Substitutions in a minibinder against hypoxanthine phosphoribosyltransferase

The target is a bacterial hypoxanthine phosphoribosyltransferase: MYKGIMQGIQNTVFINQKKFKVLIKESEIQQLVSNIAERINEDYIGKHPLFLIVLKGSMFFASDLLRKIELECEIDTVSAKSYGNYMKSTGEVNLMISKLDVTGKDIIIIEDIVDTGYTLNKLIDKLKFLNPASIEVATLLSKPSMRKINIDLKYIGLEIPPFFVIGYGLDFAELGRNLPAIYSHEEE

The starting minibinder is: MSAREVLEELRRSLRRTRFRVELRDRGRDGDGPYATLEFFDGDEVVKEVTVSSSGRLVEKDLRREDRRLSRFEETRFSVFFRMLQFQFRHLR

The predicted pose of the binder on its target:
């Protein structure tokens, strides 16, 4: 006995004239999030982690993840624009990071997706100057084939090929973030 | 992209799981190129999948009844098969 999967049944959206088909359904995302939450709840028993949300992309992932955390915890945010460009106001970026109350805390960075790892590594390096107790990363998605540096990702929802994806916080030119599922660009 | 290239990408996607995948057959049928993959949990074959360049996918669940996959593991397979369908549309 066998069954056909997804043949002829695809949710399709168009953003800026590019075709996207569902890759990860809303219910499947929630299973990935629940798994990450369970692992964090187990690993941080007796601790009070600070979750650091990297906006805007991780907004929906963080909201769903954090409502499944059963620990006393703190929540703060950082914008990807604030730390992603060295060739601009480095002083302004450093000032924003220095205002985070992270000293002595167990930090869990929440990301939507990690590709090369460069932007995340810069955030980690800057946080280290503030003497946290620990830094770990939780990411919904990872594209390991695109990694350019060695970076430790402790909590990964799913490792995927280098698909171009949108939805659930991920965007194409700021569009598609509010799609309830994750969609992959279909060439043509 | 060849079936071998697709297999290598899929193996990379499974590297943090206990599952591994092997190519068991490839050829052509009325829909063009196809491949048959077997998925293992340890030494036990748990699923067999045949995918074609048309995007058609046929799954056989080969698990023993007393060996259940968790809901998370089932989700990973469902997403993995969808990724497989996306990649096989370009198989030559």
């Amino acid at each position: 006995m066998y069954k056909g999967i997804m043949q002829g049944i695809q949710n399709t959206v168009f953003i800026n004239q590019k075709k996207f088909k569902v890759l990860i359904k809303e219910s499947e995302i929630q299973q990935l999030v629940s798994n990450i939450a369970e692992r964090i709840n187990e690993d941080y028993i007796g601790k009070h982690p600070l979750f650091l949300i990297v906006l805007k992309g991780s907004m929906f992932f963080a909201s769903d993840l954090l409502r499944k955390i059963e620990l006393e915890c703190e929540i703060d945010t950082v914008s990807a624009k604030s730390y992603g460009n060295y060739m601009k106001s480095t002083g302004e970026v450093n000032l924003m990071i220095s205002k985070l109350d992270v000293t002595g805390k167990d930090i869990i960075i929440i990301e939507d997706i990690v590709d090369t790892g460069y932007t995340l590594n810069k955030l980690i390096d800057k946080l280290k100057f503030l003497n946290p107790a620990s830094i770990e990363v939780a990411t919904l998605l990872s594209k390991p084939s695109m990694r350019k540096i060695n970076i430790d990702l402790k909590y990964i929802g799913l490792e995927i090929p280098p698909f171009f994806v949108i939805g659930y916080g991920l965007d194409f030119a700021e569009l598609g973030r509010n799609l309830p599922a994750i969609y992959s660009h279909e060439e043509e | 992209m060849s079936a071998r290239e697709v297999l290598e990408e899929l193996r990379r996607s499974l590297r943090r799981t206990r599952f591994r995948v092997e190519l068991r057959d490839r050829g052509r049928d009325g829909d063009g190129p196809y491949a048959t993959l077997e998925f293992f949990d340890g030494d036990e074959v748990v699923k067999e999948v045949t995918v074609s360049s048309s995007g058609r996918l046929v799954e056989k669940d080969l698990r023993r009844e007393d060996r259940r996959l968790s809901r998370f593991e089932e989700t990973r397979f469902s997403v993995f098969f969808r990724m497989l369908q996306f990649q096989f549309r370009h198989l030559r």

All structures and binding effects described here are computed, and none has been measured.

1. The first round changes Val79 to Ile in the binder's second helix, and predicted affinity increases. Both side chains lie against target Ile24, Glu28 and Leu158, so the extra methylene probably fills this largely hydrophobic patch more completely. Nearby, binder Phe72 now reaches target Gln31, and binder Phe80 reaches target Leu158. The variant becomes the parent sequence, on which the next substitution is made.

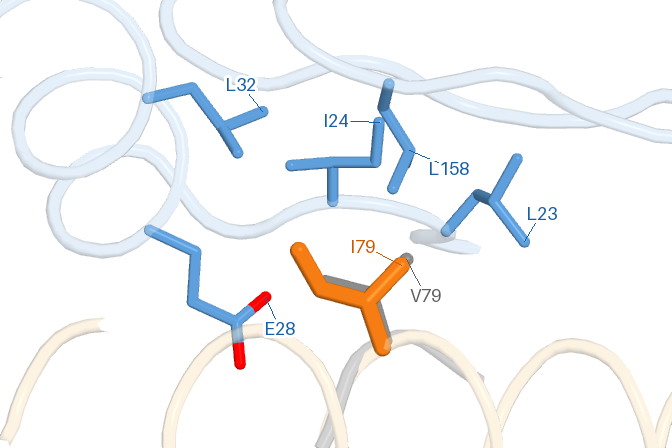
Val79 to Ile beside target Ile24, Glu28 and Leu158, with the old side chain gray, the new one orange and target residues blue. The close-ups each come from a single predicted structure, whose polar contacts are dashed; a bond that most other predictions lack is treated as absent in the text.

2. Arg82 to Asp, a turn further along, is predicted to destabilize the complex severely. The arginine forms a salt bridge with target Glu28, hydrogen-bonds to the backbone of target Leu23, and rests against that leucine and the neighboring Lys25. The variant cannot be placed reliably, so its contacts are unknown. Aspartate is presumably too short to replace these interactions and would bring negative charge toward Glu28. Arg82 stays.

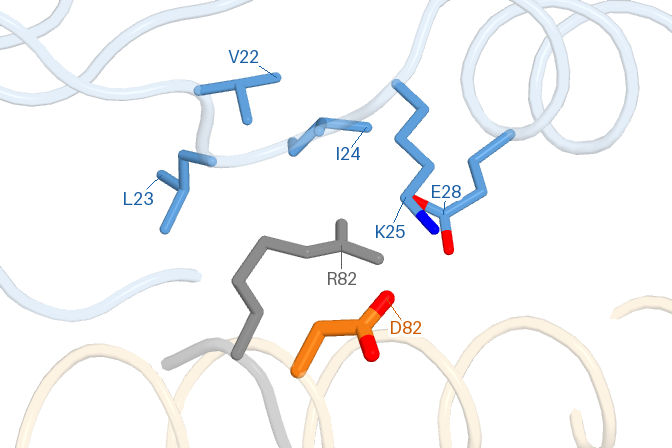
Arg82 to Asp, with target Leu23, Lys25 and Glu28.

3. In the first helix, Arg15 to Ile leaves predicted affinity about the same. The salt bridge to target Glu159 goes, and isoleucine only grazes that residue, but the binder also sheds a positive charge close to target Arg147. These effects may cancel, as may the contacts gained and lost elsewhere. The parent sequence keeps Arg15.

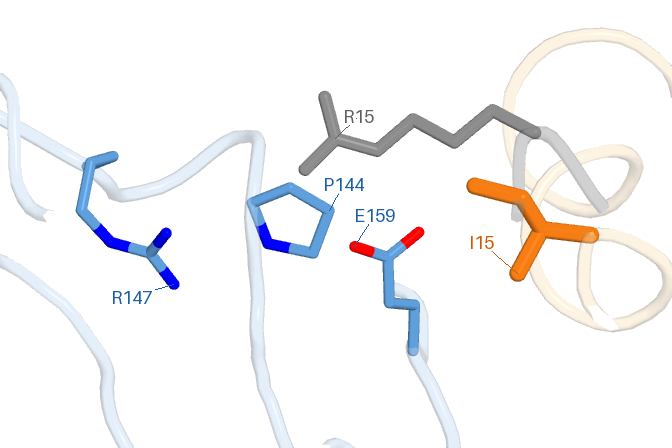
Arg15 to Ile, with target Pro144, Arg147 and Glu159.

4. With Thr75 to Tyr in the second helix, the design is expected to be a weaker binder. Tyrosine meets target Glu28 and Gln31 as threonine does, but binder Arg71 loses its contact with Gln31, and binder Phe80 comes off target Leu158. The ring may be too bulky to let the helix settle against this surface. Thr75 is retained.

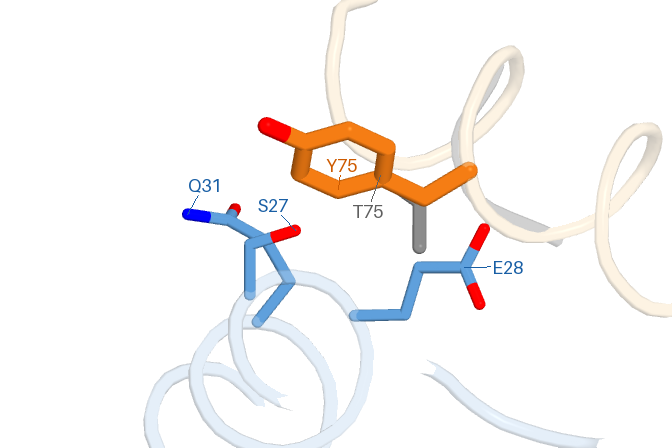
Thr75 to Tyr, with target Ser27, Glu28 and Gln31.

5. Arg12 to Leu, in the first helix, is predicted to be advantageous. Arginine lies against target Pro144 and Ser145 without forming a salt bridge, while leucine touches just Ser145, so the contacts alone do not explain the gain. One possibility is that leucine avoids the cost of stripping water from an unpaired charge. Leu12 joins Ile79 in the parent sequence.

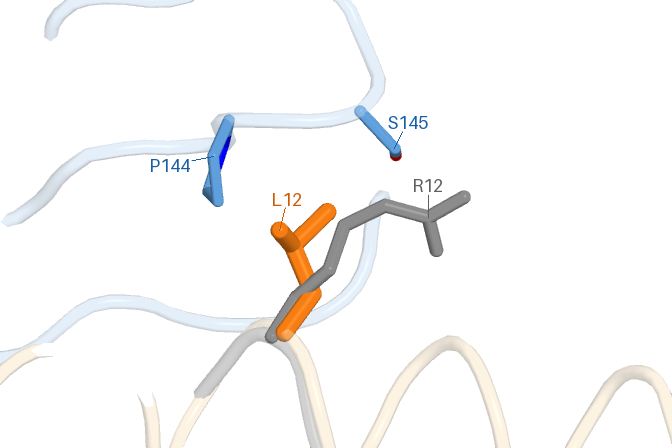
Arg12 to Leu, with target Pro144 and Ser145.

6. This round combines Arg16 to Asn, in the loop after the first helix, with His90 to Tyr, late in the second helix, and the pair is predicted to stabilize the complex. Position 16 gives up packing against target Ile156 and trades a salt bridge to target Glu159 for a hydrogen bond. His90 only brushes target Glu187, and Tyr90 is similarly marginal beside target Glu186 and Glu187. Binder Arg76 also exchanges a hydrogen bond to the backbone of target Gly157 for contact with target Leu158. Neither substitution can be credited alone, and both are carried forward.

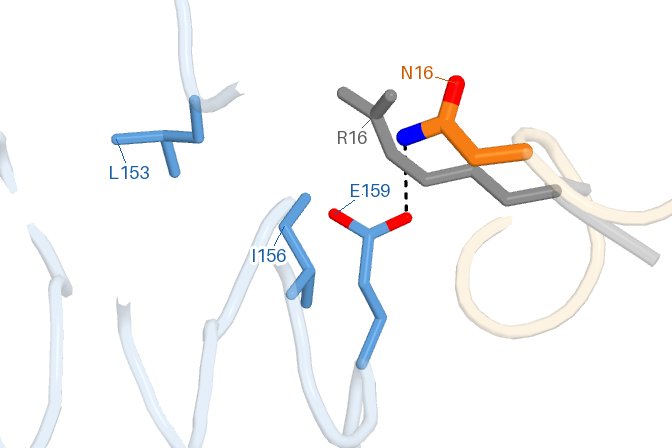
Arg16 to Asn, with target Leu153, Ile156 and Glu159.

7. Ile79 to Phe together with Met83 to Gly is predicted to be highly damaging. In the parent sequence these second-helix residues cover a mostly hydrophobic surface: Ile79 meets target Ile24, Glu28, Leu32 and Leu158, while Met83 meets target Leu23, Ile160 and Phe163. No dependable bound structure emerges for the variant. The ring could crowd the first site, while glycine would empty the second and could loosen the helix, but the effects cannot be separated. Neither is kept.

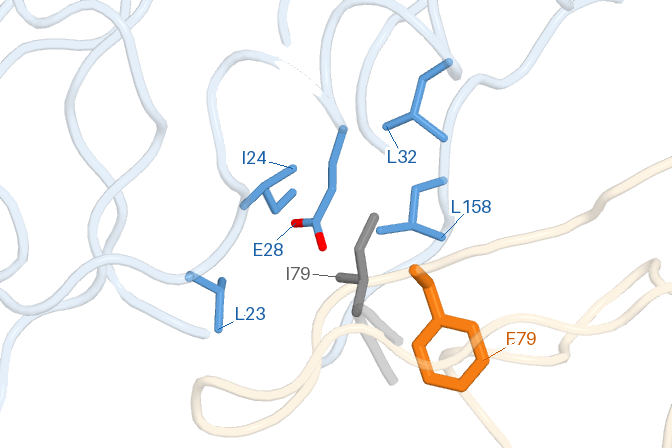
Ile79 to Phe, overlaid on the pose of the parent sequence, with target Ile24, Glu28, Leu32 and Leu158.

8. At the same positions, Ile79 to Tyr is paired with Met83 to Phe, and predicted affinity decreases sharply. The binder's placement is again too uncertain to read new contacts. Two rigid rings may fit poorly where isoleucine and flexible methionine follow the target's surface. An aromatic residue at 79 is common to this round and the previous one, but it is never tested alone. Ile79 and Met83 remain.

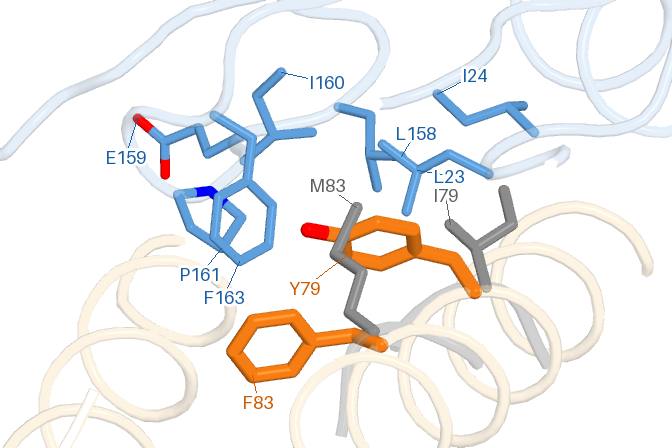
Ile79 to Tyr and Met83 to Phe, with target Leu23, Ile24, Leu158, Ile160 and Phe163.

9. Phe80 to Leu, in the second helix, is predicted to be tolerated, with essentially no change. The phenyl ring leans on target Leu158, whereas the smaller leucine makes no consistent contact with the target. That suggests the ring's packing contributes little by itself. The parent sequence is unchanged.

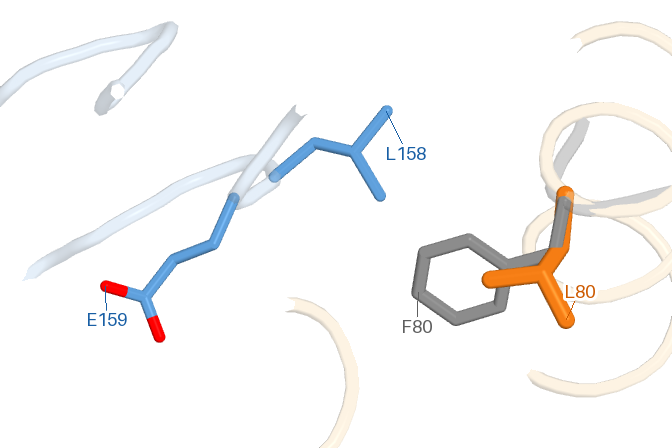
Phe80 to Leu, with target Leu158 and Glu159.

10. With Phe80 to Tyr, the design is expected to be a stronger binder. The ring still rests on target Leu158, and the residue now hydrogen-bonds to the backbone of target Glu159, against which binder Ser13 also gains packing. Since removing the ring made little difference, the likely benefit is the added hydroxyl, held within reach of a polar main-chain group. Tyr80 enters the parent sequence.

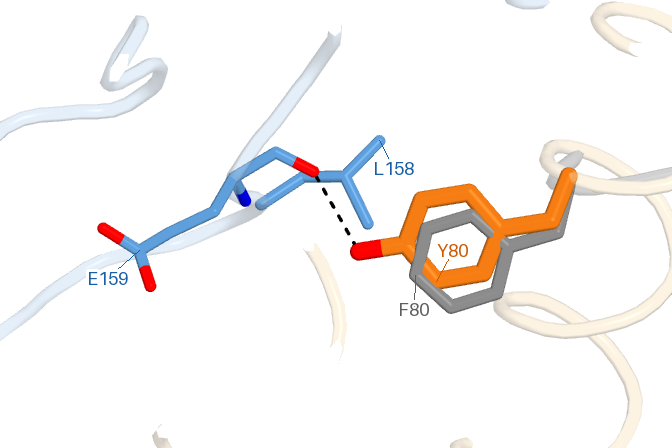
Phe80 to Tyr, with target Leu158 and Glu159.

11. Arg82 to Gly is predicted to destabilize the complex. Glycine keeps no lasting hold on the target, giving up the salt bridge to Glu28, the hydrogen bond to the Leu23 backbone and the packing against Leu23 and Lys25. It is also a poor helix former. The penalty is milder than with aspartate in an earlier parent sequence, consistent with both losing the arginine's contacts and aspartate adding repulsion. Arg82 is retained.

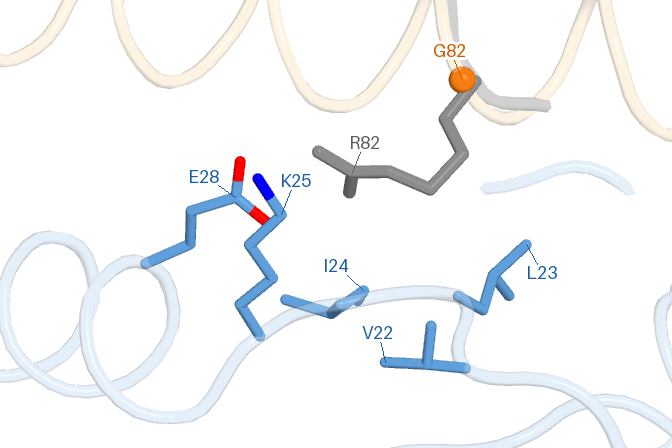
Arg82 to Gly, with target Leu23, Lys25 and Glu28.

12. Asn16 to Arg restores the original loop residue, and predicted affinity hardly moves. The hydrogen bond to target Glu159 becomes a salt bridge again and contact with target Ile156 returns, while binder Ser13 loses its packing against Glu159. The two residues appear interchangeable here. This hints that Tyr90 mattered in round 6, although the background now differs by Tyr80. Asn16 stays.

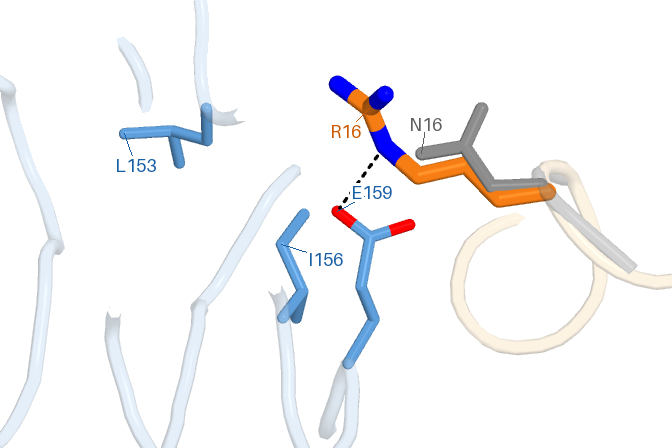
Asn16 to Arg, with target Leu153, Ile156 and Glu159.

13. Tyr90 to Glu is predicted to be tolerated, without clear gain or loss. In the current parent sequence, tyrosine lies against target Glu186 and hydrogen-bonds to it, whereas glutamate only skims target Glu187. Losing that bond and adding a negative charge beside acidic residues may cost little because both chain ends can move into solvent. The source of the gain in round 6 therefore remains unsettled. Tyr90 is kept.

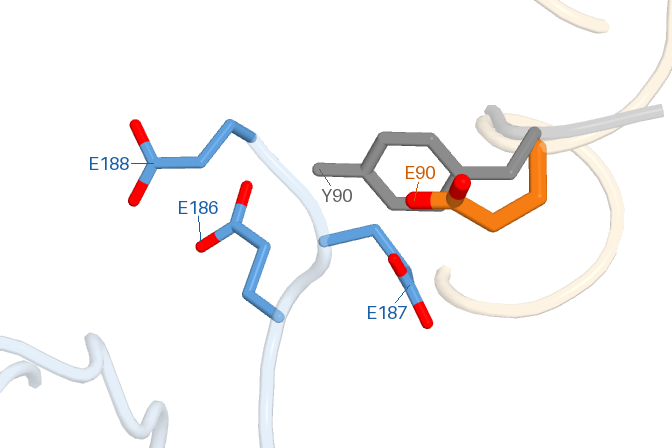
Tyr90 to Glu, with target Glu186, Glu187 and Glu188.

14. Ser78 to Asn and Gln87 to Asn, both in the second helix, are together predicted to be very damaging. Locally little changes: position 78 stays at the fringe of target Glu28, and position 87 still meets target Phe163. Elsewhere, binder Phe86 loses target Phe163 and Ser184, binder Asn16 loses its hydrogen bond to target Glu159, and binder Met83 gains target Pro161. Asparagine's low helix propensity might alter how the helix sits, but the contacts hardly account for so large a drop, and neither substitution can be singled out. Both are discarded.

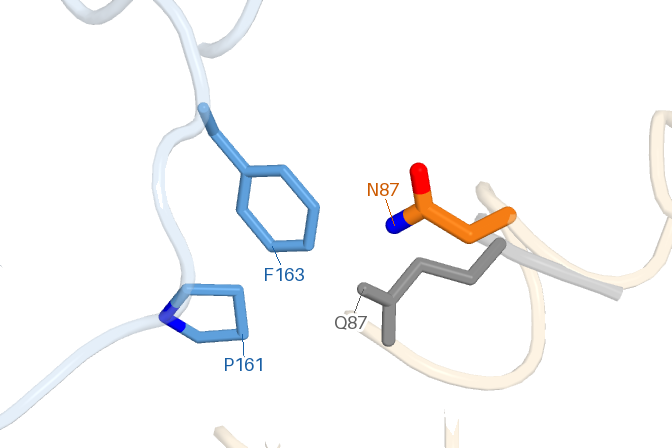
Gln87 to Asn, with target Pro161 and Phe163.

15. Phe72 to Ile, early in the second helix, leaves predicted affinity roughly level. Isoleucine preserves the contacts with target Leu32 and Asn35 and adds target Gln31. New hydrogen bonds link binder Arg71 to Gln31, and binder Arg76 to Asn35 and the backbone of target Gly157, yet bring no net benefit. Either hydrophobic side chain seems adequate, and Phe72 remains.

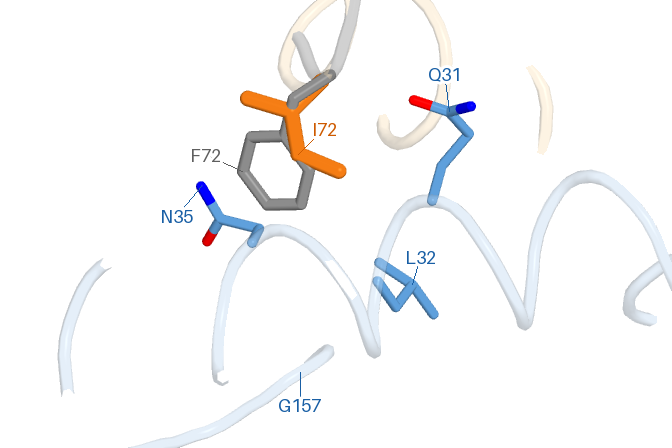
Phe72 to Ile, with target Gln31, Leu32, Asn35 and Gly157.

The best design overall comes from round 10 and carries Arg12 to Leu, Arg16 to Asn, Val79 to Ile, Phe80 to Tyr and His90 to Tyr. Its interface is modelled with confidence, and it is expected to be a much stronger binder than the starting design.

Its sequence is: MSAREVLEELRLSLRNTRFRVELRDRGRDGDGPYATLEFFDGDEVVKEVTVSSSGRLVEKDLRREDRRLSRFEETRFSIYFRMLQFQFRYLR

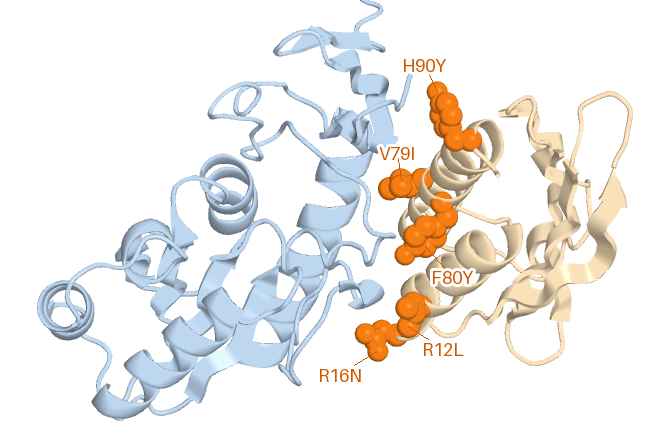
The final complex, with the target pale blue, the binder pale orange and side chains that differ from the start as orange spheres.

Against this target, the predictions favor a helix that lays nonaromatic hydrophobic side chains, Ile79 and Met83, across target Leu23, Ile24, Leu158, Ile160 and Phe163. Binder Phe86 and a hydrophobic residue at 72 extend that surface. Beside it, they favor Arg82, which engages target Glu28 and the Leu23 backbone, and Tyr80, which reaches the backbone of target Glu159. On the binder's first helix, leucine is preferred to arginine at 12, while positions 15, 16 and 90 tolerate the single substitutions tried. The predictions argue against aspartate or glycine at 82, tyrosine at 75, an aromatic at 79 combined with glycine or phenylalanine at 83, and paired asparagines at 78 and 87.